Target, a GNAT family acetyltransferase from Actinomycetes: MGTSALNEEPAGASGEAFAADVALWWTTHRHTHVAFAARLRSPEIVGMAWVALLPRAPRPGATGRLSADLQSVFVLPEHRGHGIGSALVEAASEHATRLGASRVTVHSGRRAVPVYERLGFESSRQLLHRPARS

Starting nanobody, numbered sequentially along its chain: QVQLQESGGGLVQPGGSLRLSCAASGRIPNVISASWFRQAPGKEREFVATANLIIDVEFYADSVQGRFTVSRDNAKNTVYLQMNSLKPEDTAVYYCAIKQRVGPGRKPEYWGQGTQVTVSS

This is the structural model for those sequences.
């Protein structure tokens, strides 16, 4: 059940409308977002993950810095529990690292935190967020 | 020491097909995944495809989705990249990489020397 704890959205709830929205959105964001699709011995996609790439402001002695944010890990319900989500996370994270990202971050659902930790993610008190309405 | 060797590259016309092979010179236990990367002149190396050999799942870059297929022959311990509907943009040196699990947190990678694929009319 390694990947069943990942925060995965149902594919069928608003899948057709959402797929059209994602396709349109992606045509304008290909320079910042890389998609990873999982397939089993067929052209049918059974899961996806995204990584967003963010060039960071330079520091003395460090220009060209890059960070990455893992987004929207999803596996079709009938394919969950087989490690597909973990494999997607690992593939997306490795790709970001090869492009020079110094870290890969994710905003995890509570149940998925142990899965990410097993894959090498660590929590940090130094990574803070501020809710928009505060 | 185990070495990876790619083969099957060459010159092909647009719309053609090639099949690349990646063979190891010896046994690599506990292989997690086998991946293909490519690098065109003057460009950075980019991801092409990966087969996760533990759960039999494949990942593809958007630029090759639907045209390339990664597969493995477990009996021969060989990984393949079938490239169909080739375009001039696919011209690059193609590299095979195999990731092994040796222990907790240790996943060394082995890389081949690359094979040239040229798509030209």
């Amino acid at each position: 059940m390694g990947t069943s704890a990942l925060n995965e959205e149902p594919a069928g709830a608003s899948g057709e409308a959402f797929a059209a929205d994602v396709a349109l959105w992606w045509t304008t964001h290909r320079h910042t977002h890389v998609a990873f699709a999982a397939r089993l011995r067929s052209p049918e996609i059974v899961g996806m993950a995204w990584v967003a790439l963010l060039p960071r402001a330079p520091r003395p002695g460090a220009t060209g810095r890059l960070s990455a944010d893992l987004q929207s890990v999803f596996v079709l319900p009938e394919h969950r529990g087989h490690g597909i989500g973990s494999a997607l996370v690992e593939a997306a994270s490795e790709h970001a690292t090869r492009l020079g990202a110094s870290r890969v971050t994710v905003h995890s659902g509570r149940r998925a935190v142990p899965v990410y930790e097993r894959l090498g993610f660590e929590s940090s008190r130094q990574l803070l967020h501020r809710p928009a309405r505060s | 020491q185990v070495q990876l060797q790619e083969s099957g590259g060459g010159l092909v016309q647009p719309g053609g097909s090639l099949r690349l092979s990646c063979a190891a010179s010896g046994r690599i236990p506990n292989v997690i995944s086998a991946s293909w990367f490519r690098q065109a002149p003057g460009k950075e190396r980019e991801f092409v495809a990966t087969a996760n050999l533990i759960i039999d799942v494949e990942f593809y870059a958007d630029s090759v989705q639907g045209r390339f297929t990664v597969s493995r022959d477990n009996a021969k311990n060989t990984v393949y990249l079938q490239m169909n509907s080739l375009k001039p943009e696919d011209t690059a040196v193609y590299y095979c990489a195999i990731k092994q699990r040796v222990g907790p947190g240790r996943k060394p990678e082995y890389w081949g020397q690359g094979t040239q694929v040229t798509v030209s009319s």

The site on the target comprised a strand from Ala35 to Arg39, the adjoining loop residues Leu40 and Arg41, and a helical face bearing Ile84, Ala87, Leu88 and Ala91, with charged Glu90, Glu94 and Arg98 alongside. The nanobody's CDR2 lay across strand and helix, its CDR3 met the charged residues, and its framework reached as far as target Trp26. All structures and binding outcomes here were computed by prediction, and none was measured. Every mutation was made in the nanobody, on the best design so far, called the incumbent.

Relative to the starting design, Phe59Ile in CDR2 was predicted to strongly favor complex formation. Isoleucine packed against target Ala38, Ala87, Leu88 and Ala91, just as phenylalanine had. Elsewhere, binder Phe37 gained target Glu94, binder Phe47 gained target Ala91, and binder Asp62 formed a backbone hydrogen bond with target Ala35, while salt bridges to target Arg30 and Glu94 and a contact with Ala38 disappeared. The smaller hydrophobic side chain may have let the framework settle better. This design became the incumbent.

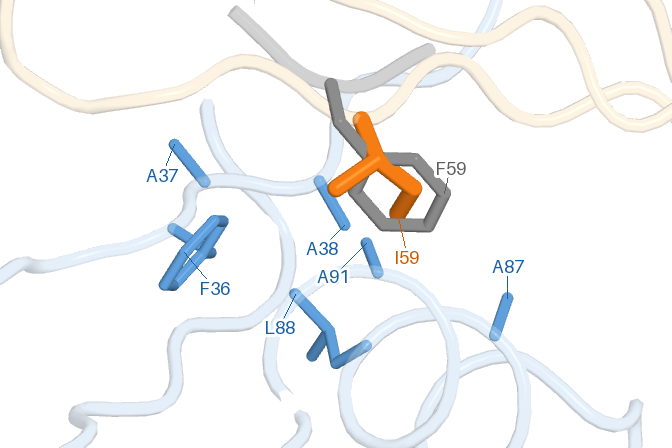
Phe59Ile among target Ala38, Ala87, Leu88 and Ala91, with the old side chain gray, the new one orange and target residues blue. Only one of the repeated predictions is pictured each time, with dashes for its possible hydrogen bonds; the text goes by what most predictions agree on, which may be fewer bonds.

Ile59Thr seemed to hurt predicted binding badly. Threonine kept target Leu88 and Ala91 but lost Ala38 and Ala87, and the return of the salt bridges to Arg30 and Glu94 did not compensate. Though branched like isoleucine, it was probably too short and polar to span strand and helix. Ile59 stayed.

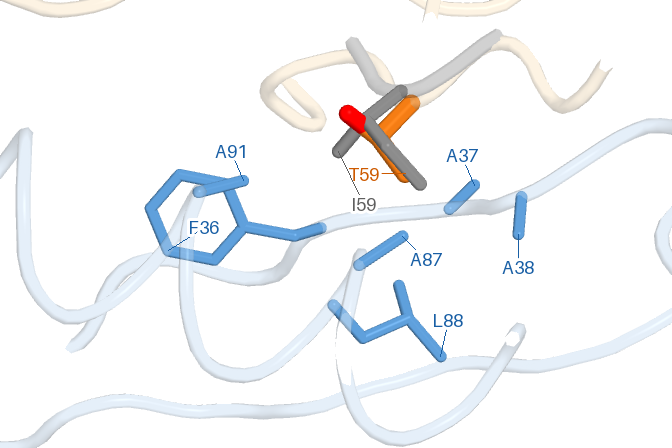
Ile59Thr beside target Ala38, Ala87, Leu88 and Ala91.

The design with Asn52Asp in CDR2 and Glu109Ile in CDR3 was computed to bind more strongly than the incumbent. Residue 52 only grazed target Ala87, before and after. Glu109 had formed a salt bridge with target Arg98 but sat near the like charge of Glu94, whereas isoleucine hardly reached either. Binder Asp62 also lost a hydrogen bond to target Ala35. Relief of repulsion may have helped, but neither mutation could be credited alone. Both were carried into the new incumbent.

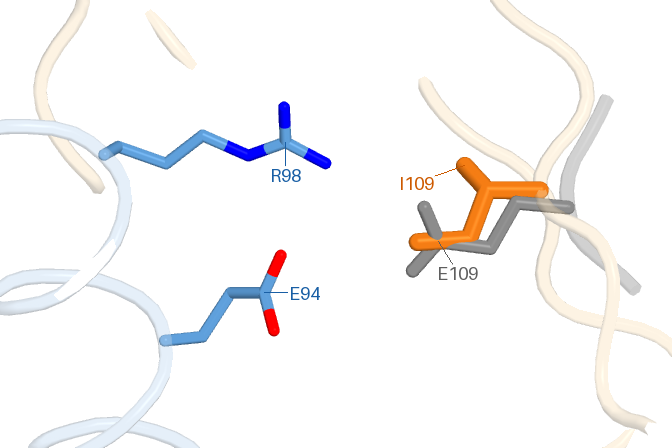
Glu109Ile near target Glu94 and Arg98.

Ile55Gln with Glu58Asp, both in CDR2, likely made a looser binder, according to the prediction. Residue 58 kept its backbone hydrogen bond to target Arg39, which needs no particular side chain. Gln55 retained target Gly83 but lost Ile84, and binder Asp62 lost its hydrogen bond to target Trp26. Reduced hydrophobic packing was a plausible cause, though the mutations were not separated. Neither was kept.

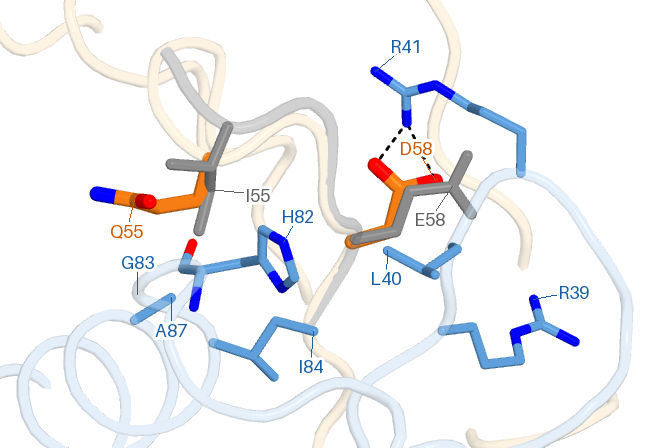
Ile55Gln and Glu58Asp near target Arg39, Gly83 and Ile84.

Bearing Asp56Leu and Val57Arg in CDR2, the nanobody was expected to bind far less strongly. It could not be placed reliably on the target, so the new contacts were unknown. Leucine could not replace the salt bridge from Asp56 to target Arg41, and arginine put a long, charged chain where valine had rested against target Leu40. Either could have been responsible, and both were dropped.

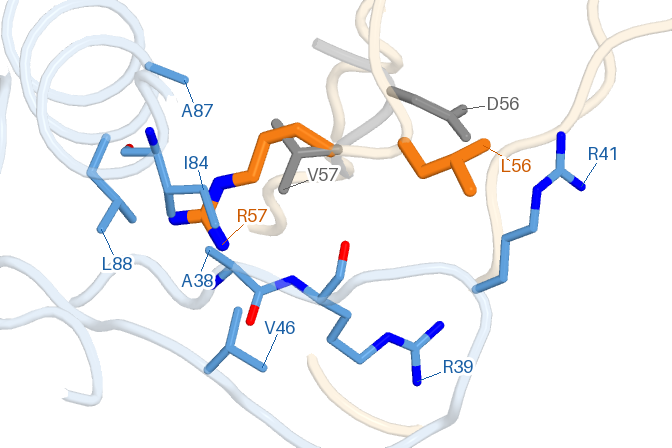
Asp56Leu and Val57Arg laid onto the incumbent's pose, near target Ala38, Arg41 and Ile84.

Asp56Gly with Ile59Leu strongly disfavored the modelled complex. Glycine gave up the salt bridge and only brushed target Arg39, Leu40 and Arg41. Leucine held target Ala38, Ala87 and Leu88 but lost Ala91, while binder Val57 picked up target Ala38 and Arg39. The missing charge, a more flexible loop or leucine's different branching could each have contributed. The incumbent stood.

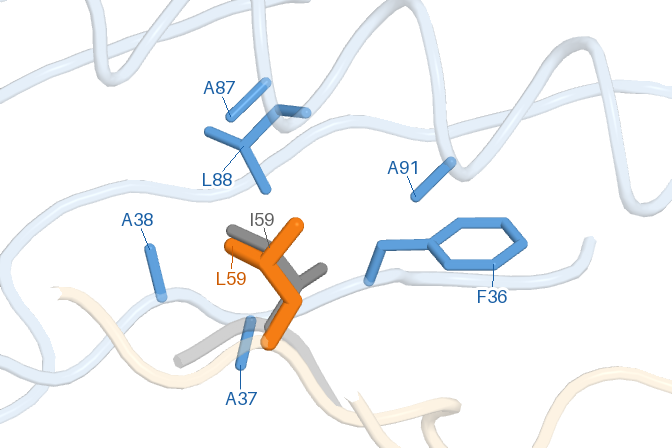
Ile59Leu beside target Ala38, Ala87, Leu88 and Ala91.

Ile55Phe together with Ile59Gln appeared very damaging to computed binding. No dependable arrangement of the complex emerged. One mutation put a ring where isoleucine had met target Gly83 and Ile84, and the other brought an amide into the nonpolar patch around target Leu88. Burying that amide would probably be costly, but its share of the loss was unresolved. The pair was set aside.

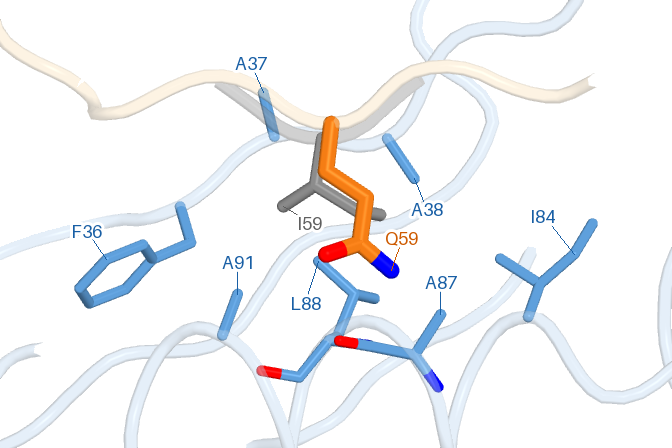
Ile59Gln laid onto the incumbent's pose, among target Ala38, Ala87, Leu88 and Ala91.

The Val57Gln design was predicted to bind much less strongly than the incumbent. Its position on the target was uncertain. Valine had packed against target Leu40, and a longer, polar side chain presumably suited that hydrophobic spot poorly. This also suggested that arginine here could have been enough to spoil the earlier pair. Val57 remained.

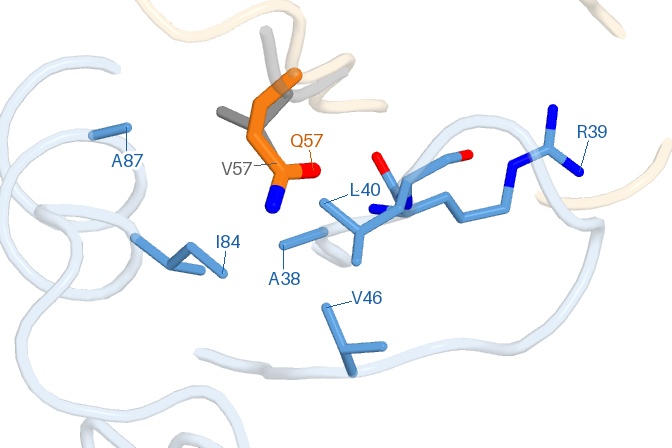
Val57Gln laid onto the incumbent's pose, near target Ala38, Leu40 and Ile84.

Asp56Gly with Ile59Phe likely gave a far looser binder in the model. The placement was too doubtful to read contacts from. The design removed the charge facing target Arg41 and restored the bulky ring between strand and helix, and this comparison could not apportion the effect. Neither mutation was retained.

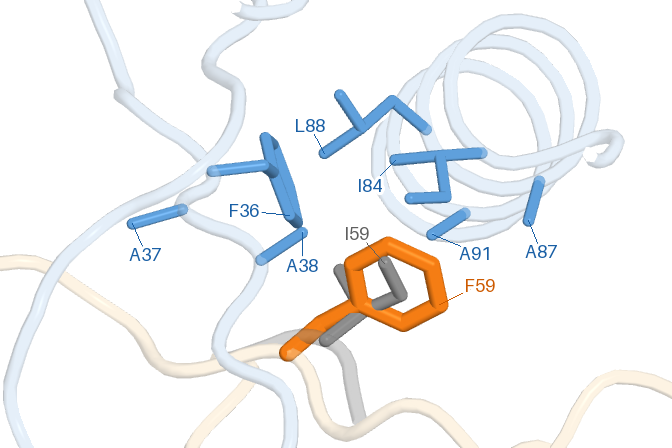
Ile59Phe near target Ala38, Ala87, Leu88 and Ala91.

With Ile109Tyr, the nanobody's predicted binding strength was essentially unchanged. Tyrosine packed against target Glu94, where isoleucine had only skimmed Glu94 and Arg98. The added contact brought no clear benefit, suggesting a peripheral position that accepts quite different uncharged side chains. The incumbent kept Ile109.

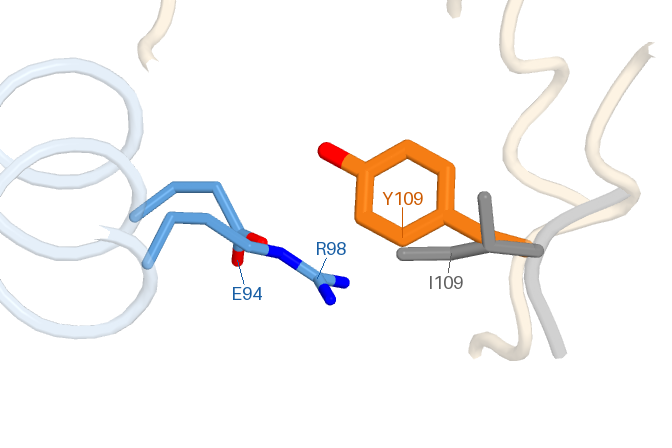
Ile109Tyr beside target Glu94 and Arg98.

Asp52Leu was computed to strongly disfavor complex formation. The nanobody no longer had a well-defined placement. Since aspartate had made only marginal contact with target Ala87, the contacts did not explain the loss. A small polar residue here may support the shape of CDR2. Asp52 stayed.

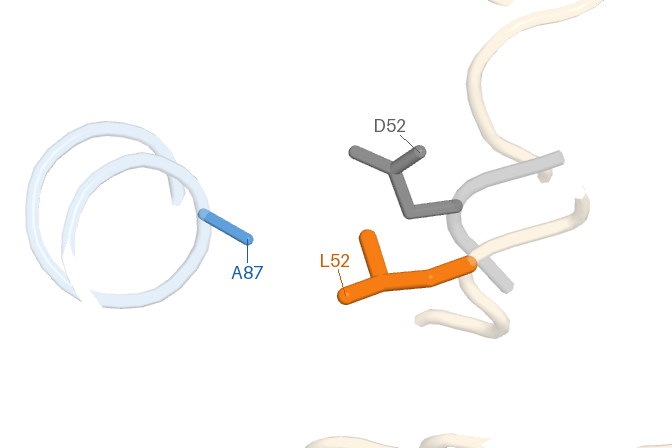
Asp52Leu near target Ala87.

Ile55Leu seemed to hurt predicted binding. Leucine kept target Gly83 but lost Ile84, as glutamine had, and binder Gln65 lost contact with target Ala37. Because leucine matches isoleucine in size and is also hydrophobic, the difference probably lay in shape, with branching next to the backbone helping to reach Ile84. The mutation was dropped.

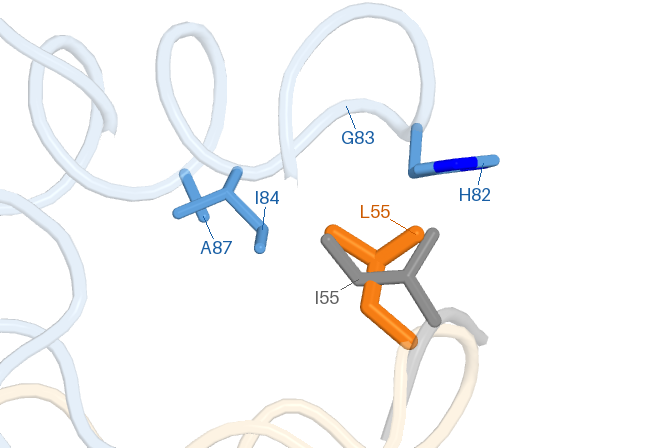
Ile55Leu beside target Gly83 and Ile84.

The design combining Glu58Asn and Ile59Phe was modelled as binding far less strongly than the incumbent. No trustworthy complex was obtained. Asparagine could in principle have kept the backbone hydrogen bond to target Arg39, although it removed a negative charge, while phenylalanine again added bulk near target Leu88. Their effects were confounded, and both were discarded.

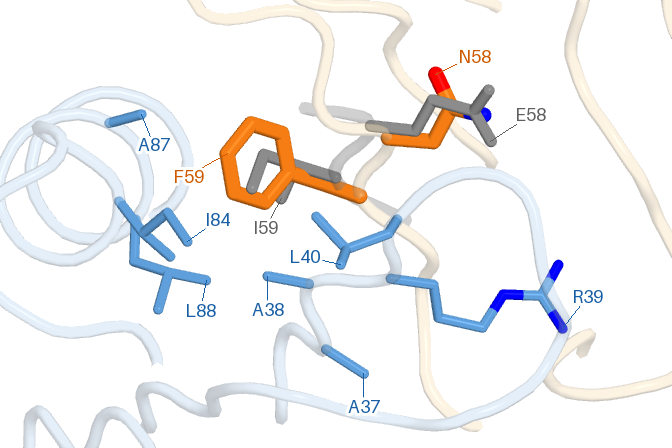
Glu58Asn and Ile59Phe near target Ala38, Arg39 and Leu88.

Asp56Glu likely made the nanobody neither tighter nor looser, as computed. Glutamate preserved the salt bridge with target Arg41. Both side chains in that pair are long and flexible, which probably accommodated the extra methylene. The incumbent kept Asp56.

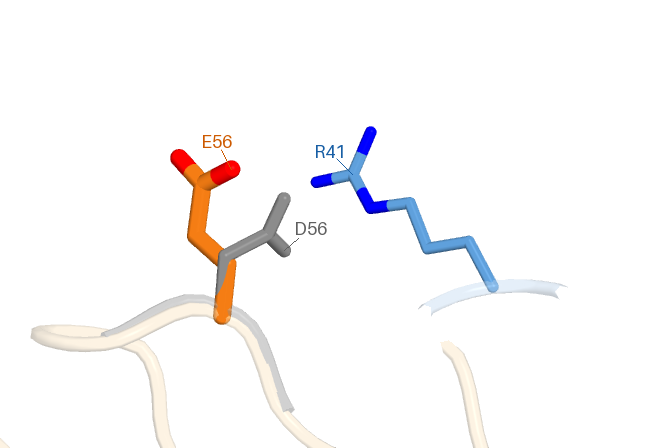
Asp56Glu facing target Arg41.

Bearing Ile59Phe alone, the nanobody was predicted to bind much less strongly. The complex was poorly defined, although the starting design had docked with this same ring alongside different residues at 52 and 109. The reversion supported a preference for isoleucine's compact shape, and was sufficient to account for the losses in both pairs containing it. Ile59 was retained.

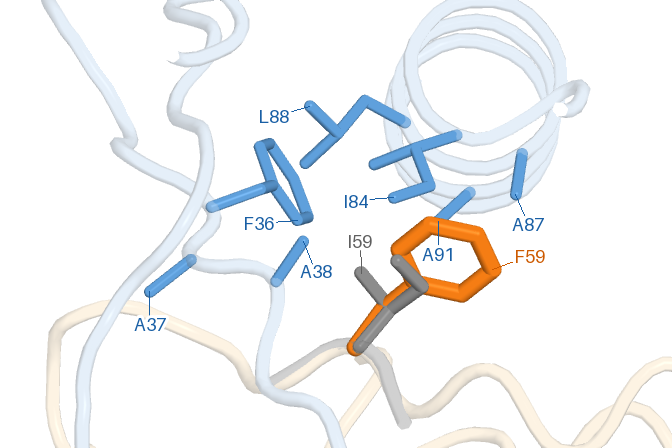
Ile59Phe laid onto the incumbent's pose, among target Ala38, Ala87, Leu88 and Ala91.

Val57Met strongly disfavored the predicted complex. Methionine kept target Leu40 and added Ala38 and Ile84, so lost contacts did not explain the outcome. With the glutamine and arginine designs, it suggested that long, flexible side chains fit poorly here regardless of polarity. The incumbent was unchanged.

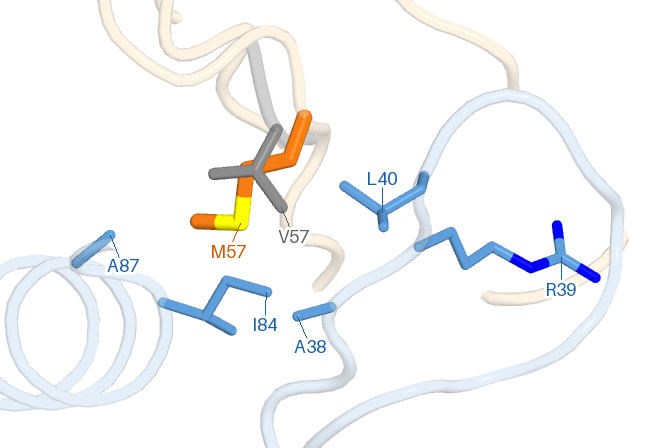
Val57Met among target Ala38, Leu40 and Ile84.

The best design overall carried Asn52Asp, Phe59Ile and Glu109Ile. It had a confidently modelled interface and was predicted to bind far better than the start.

Final nanobody: QVQLQESGGGLVQPGGSLRLSCAASGRIPNVISASWFRQAPGKEREFVATADLIIDVEIYADSVQGRFTVSRDNAKNTVYLQMNSLKPEDTAVYYCAIKQRVGPGRKPIYWGQGTQVTVSS

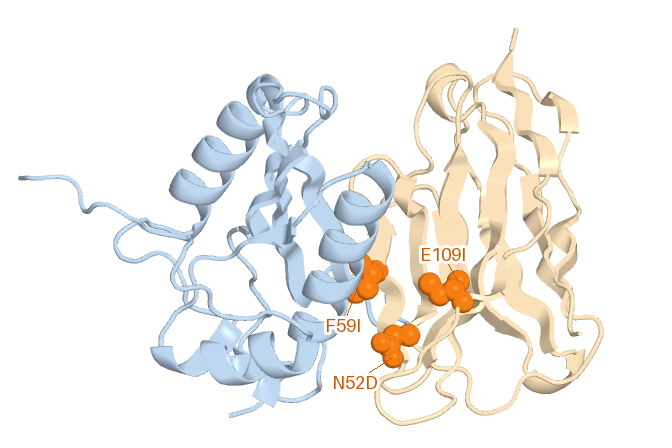
The whole final complex, target pale blue and nanobody pale orange, with side chains that differ from the start as orange spheres.

For this target, the predictions favored compact, branched hydrophobic side chains in CDR2: Ile59 between target Ala38 and the helix at Ala87, Leu88 and Ala91, Ile55 against target Gly83 and Ile84, and Val57 against target Leu40. Every favored design had an acid at binder position 56 facing target Arg41, and aspartate or glutamate served equally. Backbone hydrogen bonds from binder Glu58, Tyr60 and Asp62 ran along the target strand, while framework Phe37, Phe47 and Trp111 covered the helix toward target Arg98 and binder Lys99 paired with target Glu90, though of these only Glu58 was varied. Position 109 accepted isoleucine or tyrosine. The predictions argued against aromatic or polar residues at 59, longer chains at 57, and leucine at 52 or 55, and they did not reward extra contact for its own sake.